The starting design is a 67-residue helical minibinder aimed at a GIY-YIG nuclease family protein from Hyphomicrobiales. It lays its second and third helices across a group of target strands and the neighboring loops.

Target sequence: MPKHLVVAVDWFGPYKSIEDARAVMRQDNFAPGLYFAIGRTDPDEEIQPQYVGISTALASKVGNRHHKLGKIDNLSLWVGEVGTAAPGGRKLKKTPPTLDMAEWLLAFFLAPALNQKKTIDIPNVAVSLLNRWWKTDYETPYVRRPHADWPDLIDYLGHYYPTKIVWFGGKLKRVPPIIPSA

Starting design: MTAYEILEALLQEALAELAERGITPSPEQVADLREFIAEKAEAYEARGETPEDITQQFRAILDVLLR

The predicted pose of the binder on its target:
Amino acid sequence: MPKHLVVAVDWFGPYKSIEDARAVMRQDNFAPGLYFAIGRTDPDEEIQPQYVGISTALASKVGNRHHKLGKIDNLSLWVGEVGTAAPGGRKLKKTPPTLDMAEWLLAFFLAPALNQKKTIDIPNVAVSLLNRWWKTDYETPYVRRPHADWPDLIDYLGHYYPTKIVWFGGKLKRVPPIIPSA
Amino acid sequence: MTAYEILEALLQEALAELAERGITPSPEQVADLREFIAEKAEAYEARGETPEDITQQFRAILDVLLR
């Protein structure tokens, strides 16, 4: 049986522009990691999760050529690092499995509006994804999640078990088991 | 030792640590944790996880939950 993964992501933000986030990624040498964009693409739309992505080189990935981020108004952009399963280092040249699965859980269970990949199928593995949010000083925690749709915990137990999505101090949502196609 | 016994012991350790800090989770928060533990223990048993791995993994989860 595949080993159960516990993935804790430390999110730093918000950054109000792509340029601000990219400057910080370069200045503080963020290399492998995640980014999470909240905002809207239509003035009639509510502010919501719009896109989650990963890269082994965040500053190169997050820029003007990113076709999804450029569409987002009222941008609240968050930079994420995996703190629990990485071998210790921001200079990894390959996408770690923990980083890949963190993106997958967020894309699949939150279905951010602009994500197209990792939204239909998800691997039959067990992963607990924990989210912690920090101010841009990297040291001061936020008391609450930055958006109501962004949970503290996604506890995915593989295809044949219900997934639990937890908002601390709020609710627990059960998502029915995933039944693979025959 | 069953997975449920391990998780219950870890929960009791966490609650005792919070009590030392003067923090008492609400009854609703404790009920949420108990529901989570019951289903988590079933998954750990079904996967055959070792007690050492269960302990390490669930402590990481509790650290986030109780921050």
């Amino acid at each position: 049986m595949p080993k159960h993964l516990v993935v804790a992501v430390d999110w730093f933000g918000p950054y109000k522009s792509i340029e601000d986030a990219r400057a910080v990624m370069r200045q503080d040498n963020f290399a492998p990691g995640l980014y999470f964009a909240i905002g809207r693409t239509d003035p009639d739309e509510e502010i919501q999760p719009q896109y989650v992505g990963i890269s082994t080189a965040l500053a190169s990935k997050v820029g003007n050529r990113h076709h999804k981020l450029g569409k987002i108004d009222n941008l609240s952009l968050w930079v994420g690092e995996v703190g629990t399963a990485a071998p210790g280092g921001r200079k990894l040249k390959k996408t770690p499995p923990t980083l890949d699965m963190a993106e997958w859980l967020l894309a699949f269970f939150l279905a951010p509006a602009l994500n197209q990949k990792k939204t239909i199928d998800i691997p039959n593995v067990a992963v607990s994804l924990l989210n912690r949010w920090w101010k841009t000083d990297y040291e001061t925690p936020y008391v609450r999640r930055p958006h109501a749709d962004w949970p503290d915990l996604i506890d995915y137990l593989g295809h044949y078990y219900p997934t639990k999505i937890v908002w601390f101090g709020g609710k627990l949502k059960r998502v029915p088991p995933i039944i693979p196609s025959a | 030792m069953t997975a449920y016994e391990i998780l219950e012991a870890l929960l009791q350790e966490a609650l005792a640590e919070l009590a030392e800090r003067g923090i008492t989770p609400s009854p609703e928060q404790v009920a949420d944790l108990r529901e989570f533990i019951a289903e988590k223990a079933e998954a750990y048993e079904a996967r055959g996880e070792t007690p050492e791995d269960i302990t390490q993994q669930f402590r990481a989860i509790l650290d986030v939950l109780l921050r």

All structures and binding effects described here, however plausible, are computed rather than measured.

On the binder's second helix, F36 rests against the target's L153 and D155, while A43 and A46 meet L157 and Y161. Binder E39 forms salt bridges with K164 and R174, and K40 forms one with D155. On the third helix, Q57 lies against the target's H4, I61 against V6 and S128, V64 against L130 and R132, and L65 against F168. The binder's last residue, R67, sits near the like-charged target R132.

The first variant is A43G/A60N, and its binding outlook is likely negative. No reliable pose emerges. Binder A43 originally meets target L157, whereas A60 only grazes V6. Glycine removes a methyl group and tends to destabilize helices, which may explain the loss, although A60N could contribute.

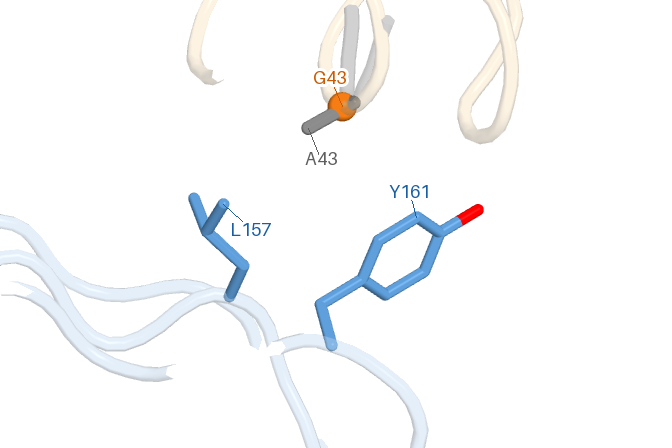
A43G overlaid on the earlier pose near target L157 and Y161, with the old side chain gray, the new one orange and target residues blue. Here and below, any dashes link polar atoms that lie close in one sampled model; a bond that most other predictions lack is treated as absent in the text.

Against the target, E28R/E49P/V64N makes for a much worse predicted binder, with no dependable placement. Of the binder residues replaced, only V64 has steady target contacts. Putting a polar amide beside the target's hydrophobic L130 is a plausible cost, though proline could also distort the binder's loop.

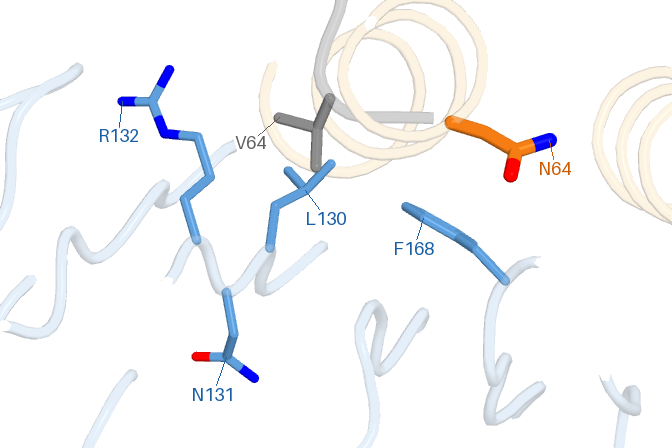
V64N overlaid on the earlier pose near target L130, N131, R132 and F168.

With A46K/R47E/Q57Y, the binder's predicted hold is looser, and its position becomes uncertain. Larger side chains replace binder A46, beside target Y161, and Q57, beside H4, so crowding is possible. The charge reversal at binder position 47, which only brushes M1 and A126, cannot be judged separately.

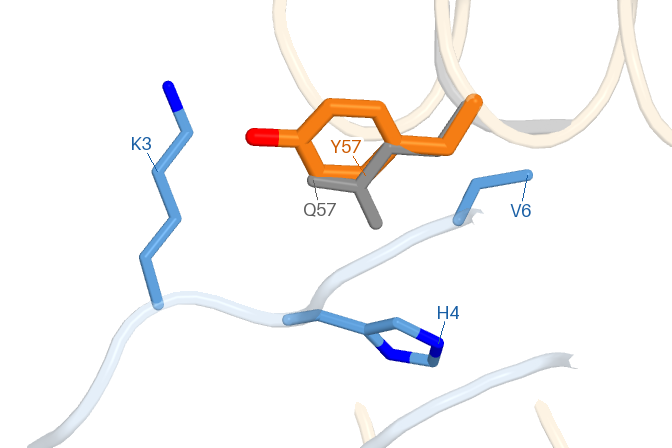
Q57Y overlaid on the earlier pose near target K3, H4 and V6.

For Q29F/F36L/K40I, the binding outlook is likely negative, and the complex cannot be modelled with confidence. Binder Q29 has no steady partner, but F36L shrinks the side chain covering target L153, and K40I removes the charge that pairs with D155. Either loss could matter.

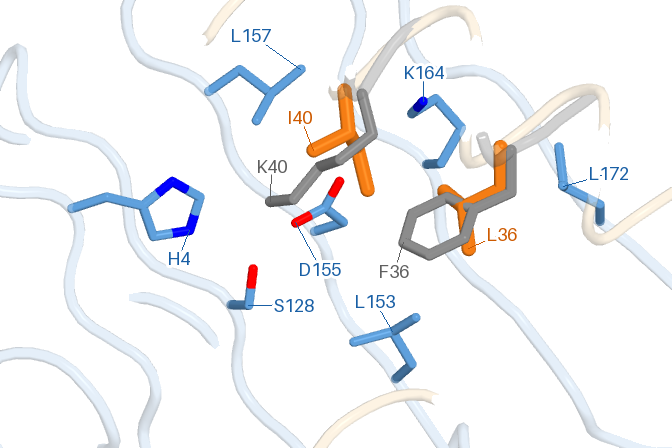
K40I and F36L overlaid on the earlier pose near target L153, D155, L157 and K164.

D32E makes for an essentially unchanged binder in the predictions. The longer acid on the second helix trades a faint contact with target G170 for one with L172. The pose shifts, bringing binder E35 into a salt bridge with R174 and E42 against Y161, yet these additions yield no clear gain.

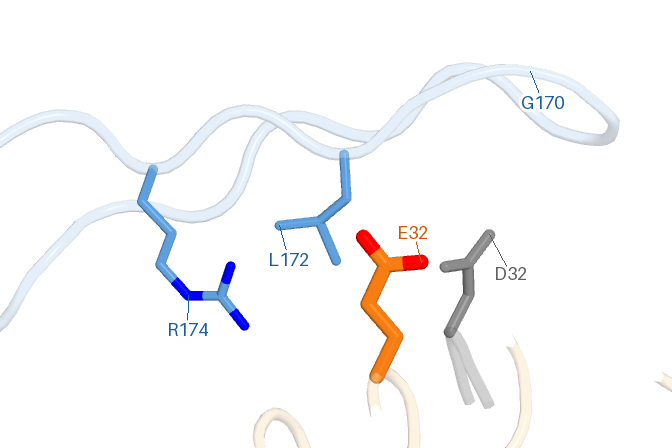
D32E near target G170, L172 and R174.

After A60S, the modelled hold is neither tighter nor looser. Alanine skims target V6 and serine skims L130, suggesting that this third-helix position is peripheral enough to accept a small polar group.

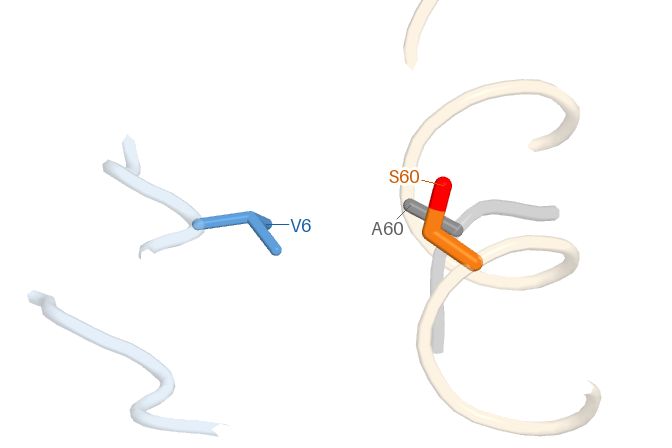
A60S beside target V6.

The binding outlook for R47M/R67Q is likely neutral. The binder's flexible, nonpolar M47 settles against target A126, L157 and Y161, while Q67 avoids the like charge of R132 but loses steady contact altogether. Binder Q29 also gains F168 and G169, and K40 gains L157. The contacts do not explain why this brings no benefit, and the starting design remains the best design so far.

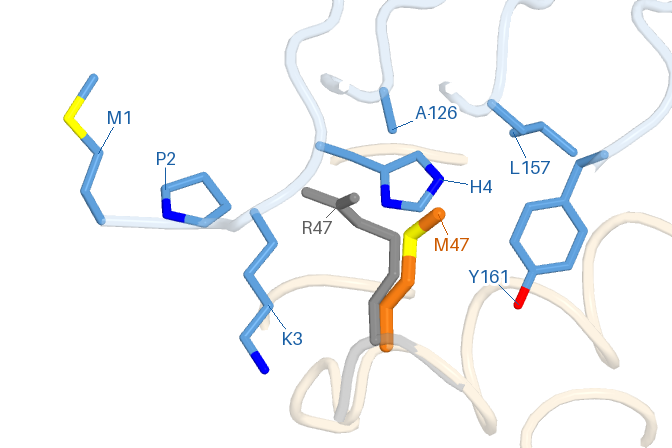
R47M near target M1, A126, L157 and Y161.

R47D/E49L makes for a much better predicted binder. Where binder R47 only brushed the target, D47 lies against K3 and H4 and hydrogen-bonds to H4. In the following binder loop, L49 also meets H4, whereas E49 had no steady partner. The pose shifts, with K40 reaching target L157 and L65 reaching L153.

A short acid plausibly suits the neighborhood of the positive K3, and leucine offers a nonpolar surface to the histidine ring. Since the earlier variant containing R47E fares worse, negative charge alone is no guarantee. Neither change is tested alone, and both carry forward in what is now the best design so far.

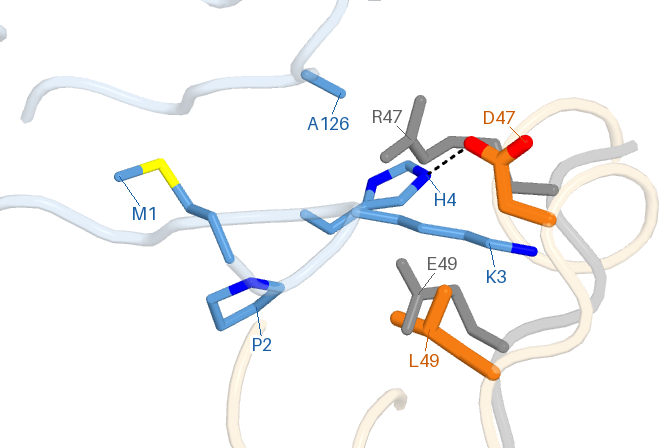
R47D and E49L near target M1, P2, K3, H4 and A126.

On this background, E39A/I61M leaves the predicted hold far looser, without a trustworthy pose. Alanine cannot keep binder E39's salt bridge to target R174, and methionine replaces the compact, branched I61 against S128 with a longer, floppier chain. Both helices are altered, so either could be responsible.

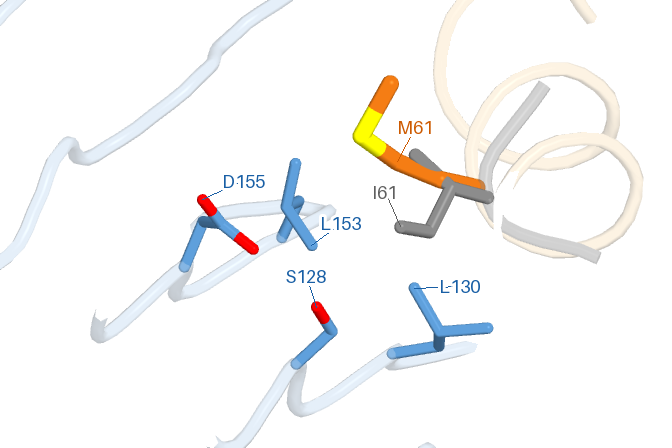
I61M overlaid on the earlier pose near target S128, L130, L153 and D155.

The binding outlook for Q57F/A60E/V64I is likely very negative. Binder Q57 hydrogen-bonds to the backbone of target H4 and lies against H4 and V6, but phenylalanine cannot make that bond and only grazes them. Binder I64 keeps L130 and R132 while losing D152. Although E60 now meets V6, and I61 gains V6 and L130, the extra packing apparently fails to compensate.

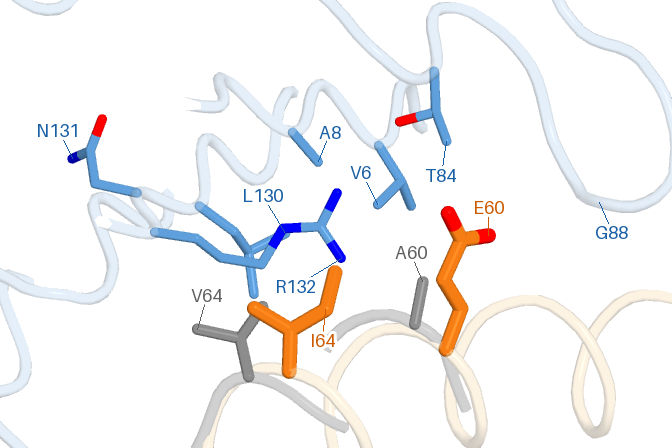
V64I and A60E near target V6, L130, N131 and R132.

I23V/K40Y makes for a far worse modelled binder, with no convincing pose. Binder I23 is a loop residue without steady target contact, while K40 hydrogen-bonds to S128, pairs with D155 and lies along L157. Tyrosine is bulky and uncharged, so losing lysine is the likelier cause, consistent with the variant containing K40I.

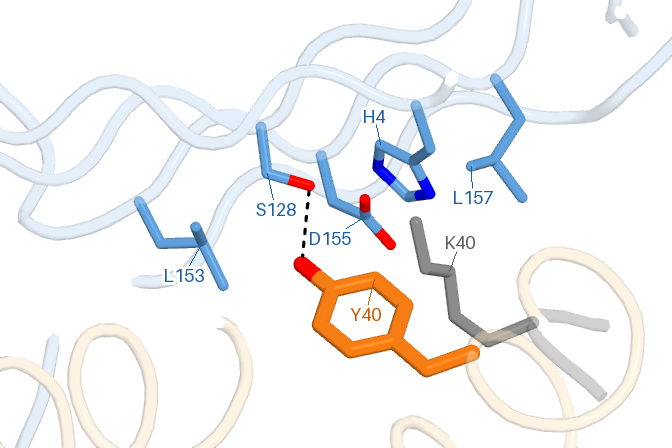
K40Y near target H4, S128, L153, D155 and L157.

With L49H/Q57R/L65N, the predicted hold is much looser and the placement unresolved. The variant replaces binder L49 and Q57, both partners of target H4, and puts a polar amide where L65 meets L153. Arginine may also be unwelcome near the target's K3, but these effects cannot be separated.

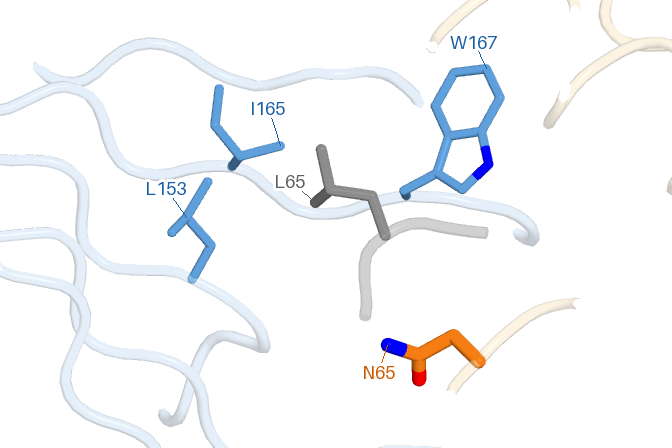
L65N overlaid on the earlier pose near target L153, I165 and W167.

For I23L/F36Q/V64K, the binding outlook is likely very negative, and no firm pose is found. Binder I23 has no steady target contact, but F36 covers L153 and V64 covers L130. Polar replacements probably suit these leucines poorly, and K64 would also bring positive charge near target R132.

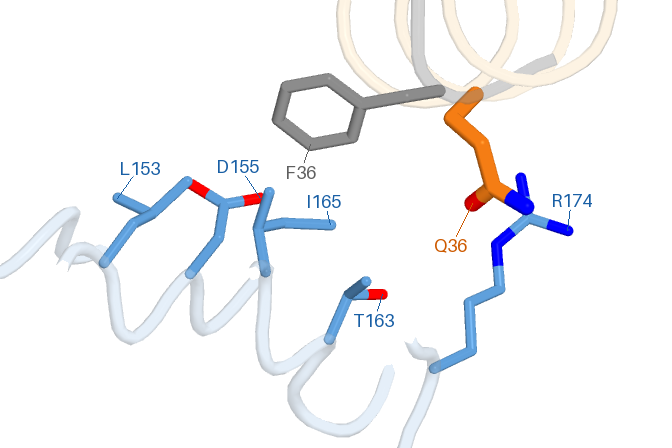
F36Q overlaid on the earlier pose near target L153, D155 and R174.

Y44L/R67H makes for a much worse predicted binder whose docking is uncertain. In the best design so far, binder Y44 lies against target H4 and R67 forms a salt bridge with D152. Leucine lacks the aromatic face, and histidine is shorter and mostly uncharged. The earlier variant containing R67Q is neutral, but it starts from a pose without this bridge.

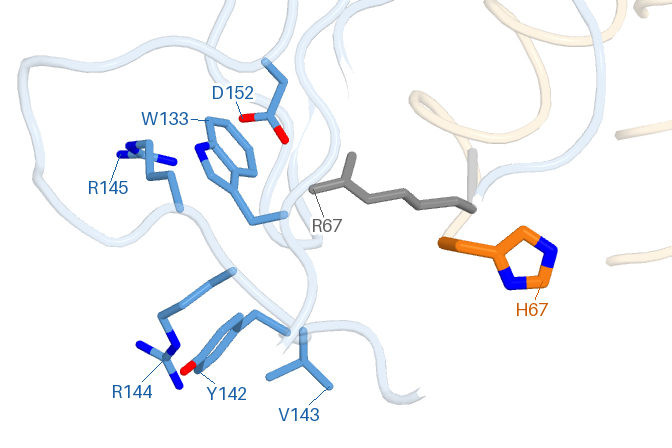
R67H near target W133, R144, R145 and D152.

With Q29K, the predicted hold is tighter. On the binder's second helix, glutamine brushes target G170, and lysine brushes both G169 and G170. Such light contacts do not explain the gain, but the change is isolated and joins the best design so far.

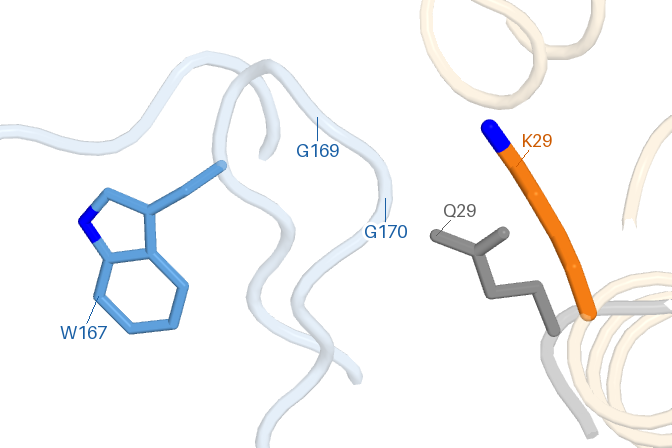
Q29K near target W167, G169 and G170.

The binding outlook for D32E/T50S/A60K is likely positive. Binder E32 reaches target L172, where D32 had no steady contact. Position 50 in the binder's loop lacks a steady partner before and after, and K60 skims V6 as well as the L130 that alanine grazed. Glutamate's extra reach may help, but D32E alone is neutral on the starting design, so the credit stays shared. All three changes carry forward.

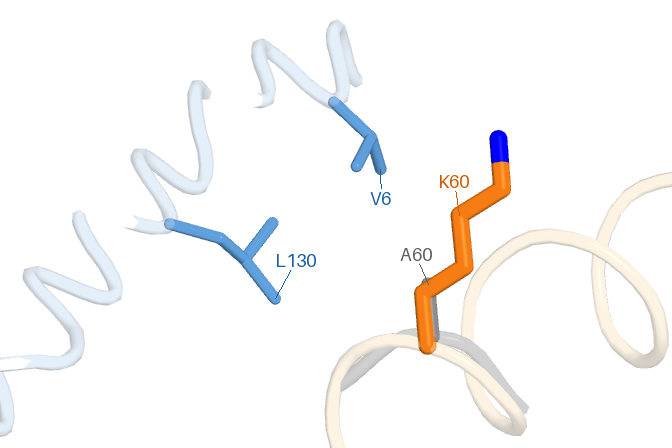
A60K near target V6 and L130.

L65Q makes for a far worse predicted binder, and the pose is no longer credible. Binder L65 sits against the target's L153 and V166, both hydrophobic. Glutamine is similar in size but polar, so this single change suggests that the spot needs a nonpolar side chain, in keeping with the variant containing L65N.

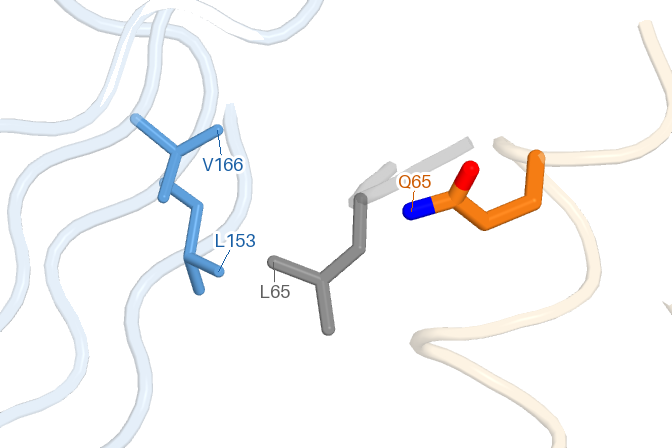
L65Q overlaid on the earlier pose near target L153 and V166.

After E35W/A43H/L65M, the modelled hold is much looser, with no reliable arrangement. Tryptophan removes binder E35's salt bridge to target R174. Histidine may crowd the place where A43 nestles against L157 and Y161 and makes a backbone hydrogen bond to H4. Methionine keeps binder position 65 nonpolar but alters its shape, and its share of the loss is unknown.

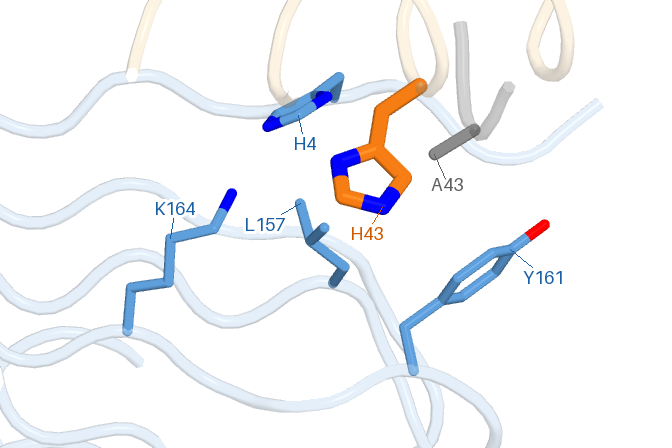
A43H near target H4, L157, Y161 and K164.

The best design overall carries Q29K/D32E/R47D/E49L/T50S/A60K. It is predicted to bind far better than the starting design, with a confidently modelled interface.

Final design: MTAYEILEALLQEALAELAERGITPSPEKVAELREFIAEKAEAYEADGLSPEDITQQFRKILDVLLR

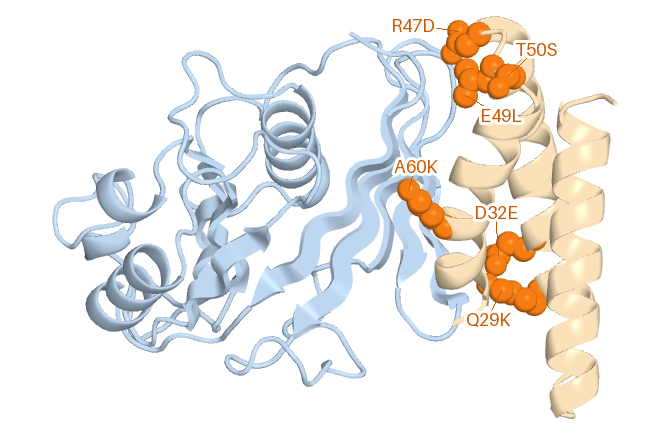
The whole final complex, with the target pale blue, the binder pale orange and side chains that differ from the start as orange spheres.

For this target, the predictions favor a binder that surrounds H4, using D47 and Q57 for hydrogen bonds and Y44 and L49 for packing. They favor hydrophobic side chains over the target's strands: an aromatic F36 against L153, I61 against S128, V64 against L130, and L65 against L153 and V166. A small alanine at binder position 43 suits the space by L157 and Y161. Complementary charges complete the interface, with binder E35 and E39 facing R174, E39 also facing K164, K40 facing D155, and R67 facing D152. At the margins, the favored design has K29, E32 and K60.

The predictions disfavor polar replacements at binder positions 36, 64 and 65, glycine or a bulky ring at 43, loss of the salt bridges, and replacement of Q57. Most of these warnings come from combined changes, and the most direct is to keep position 65 nonpolar.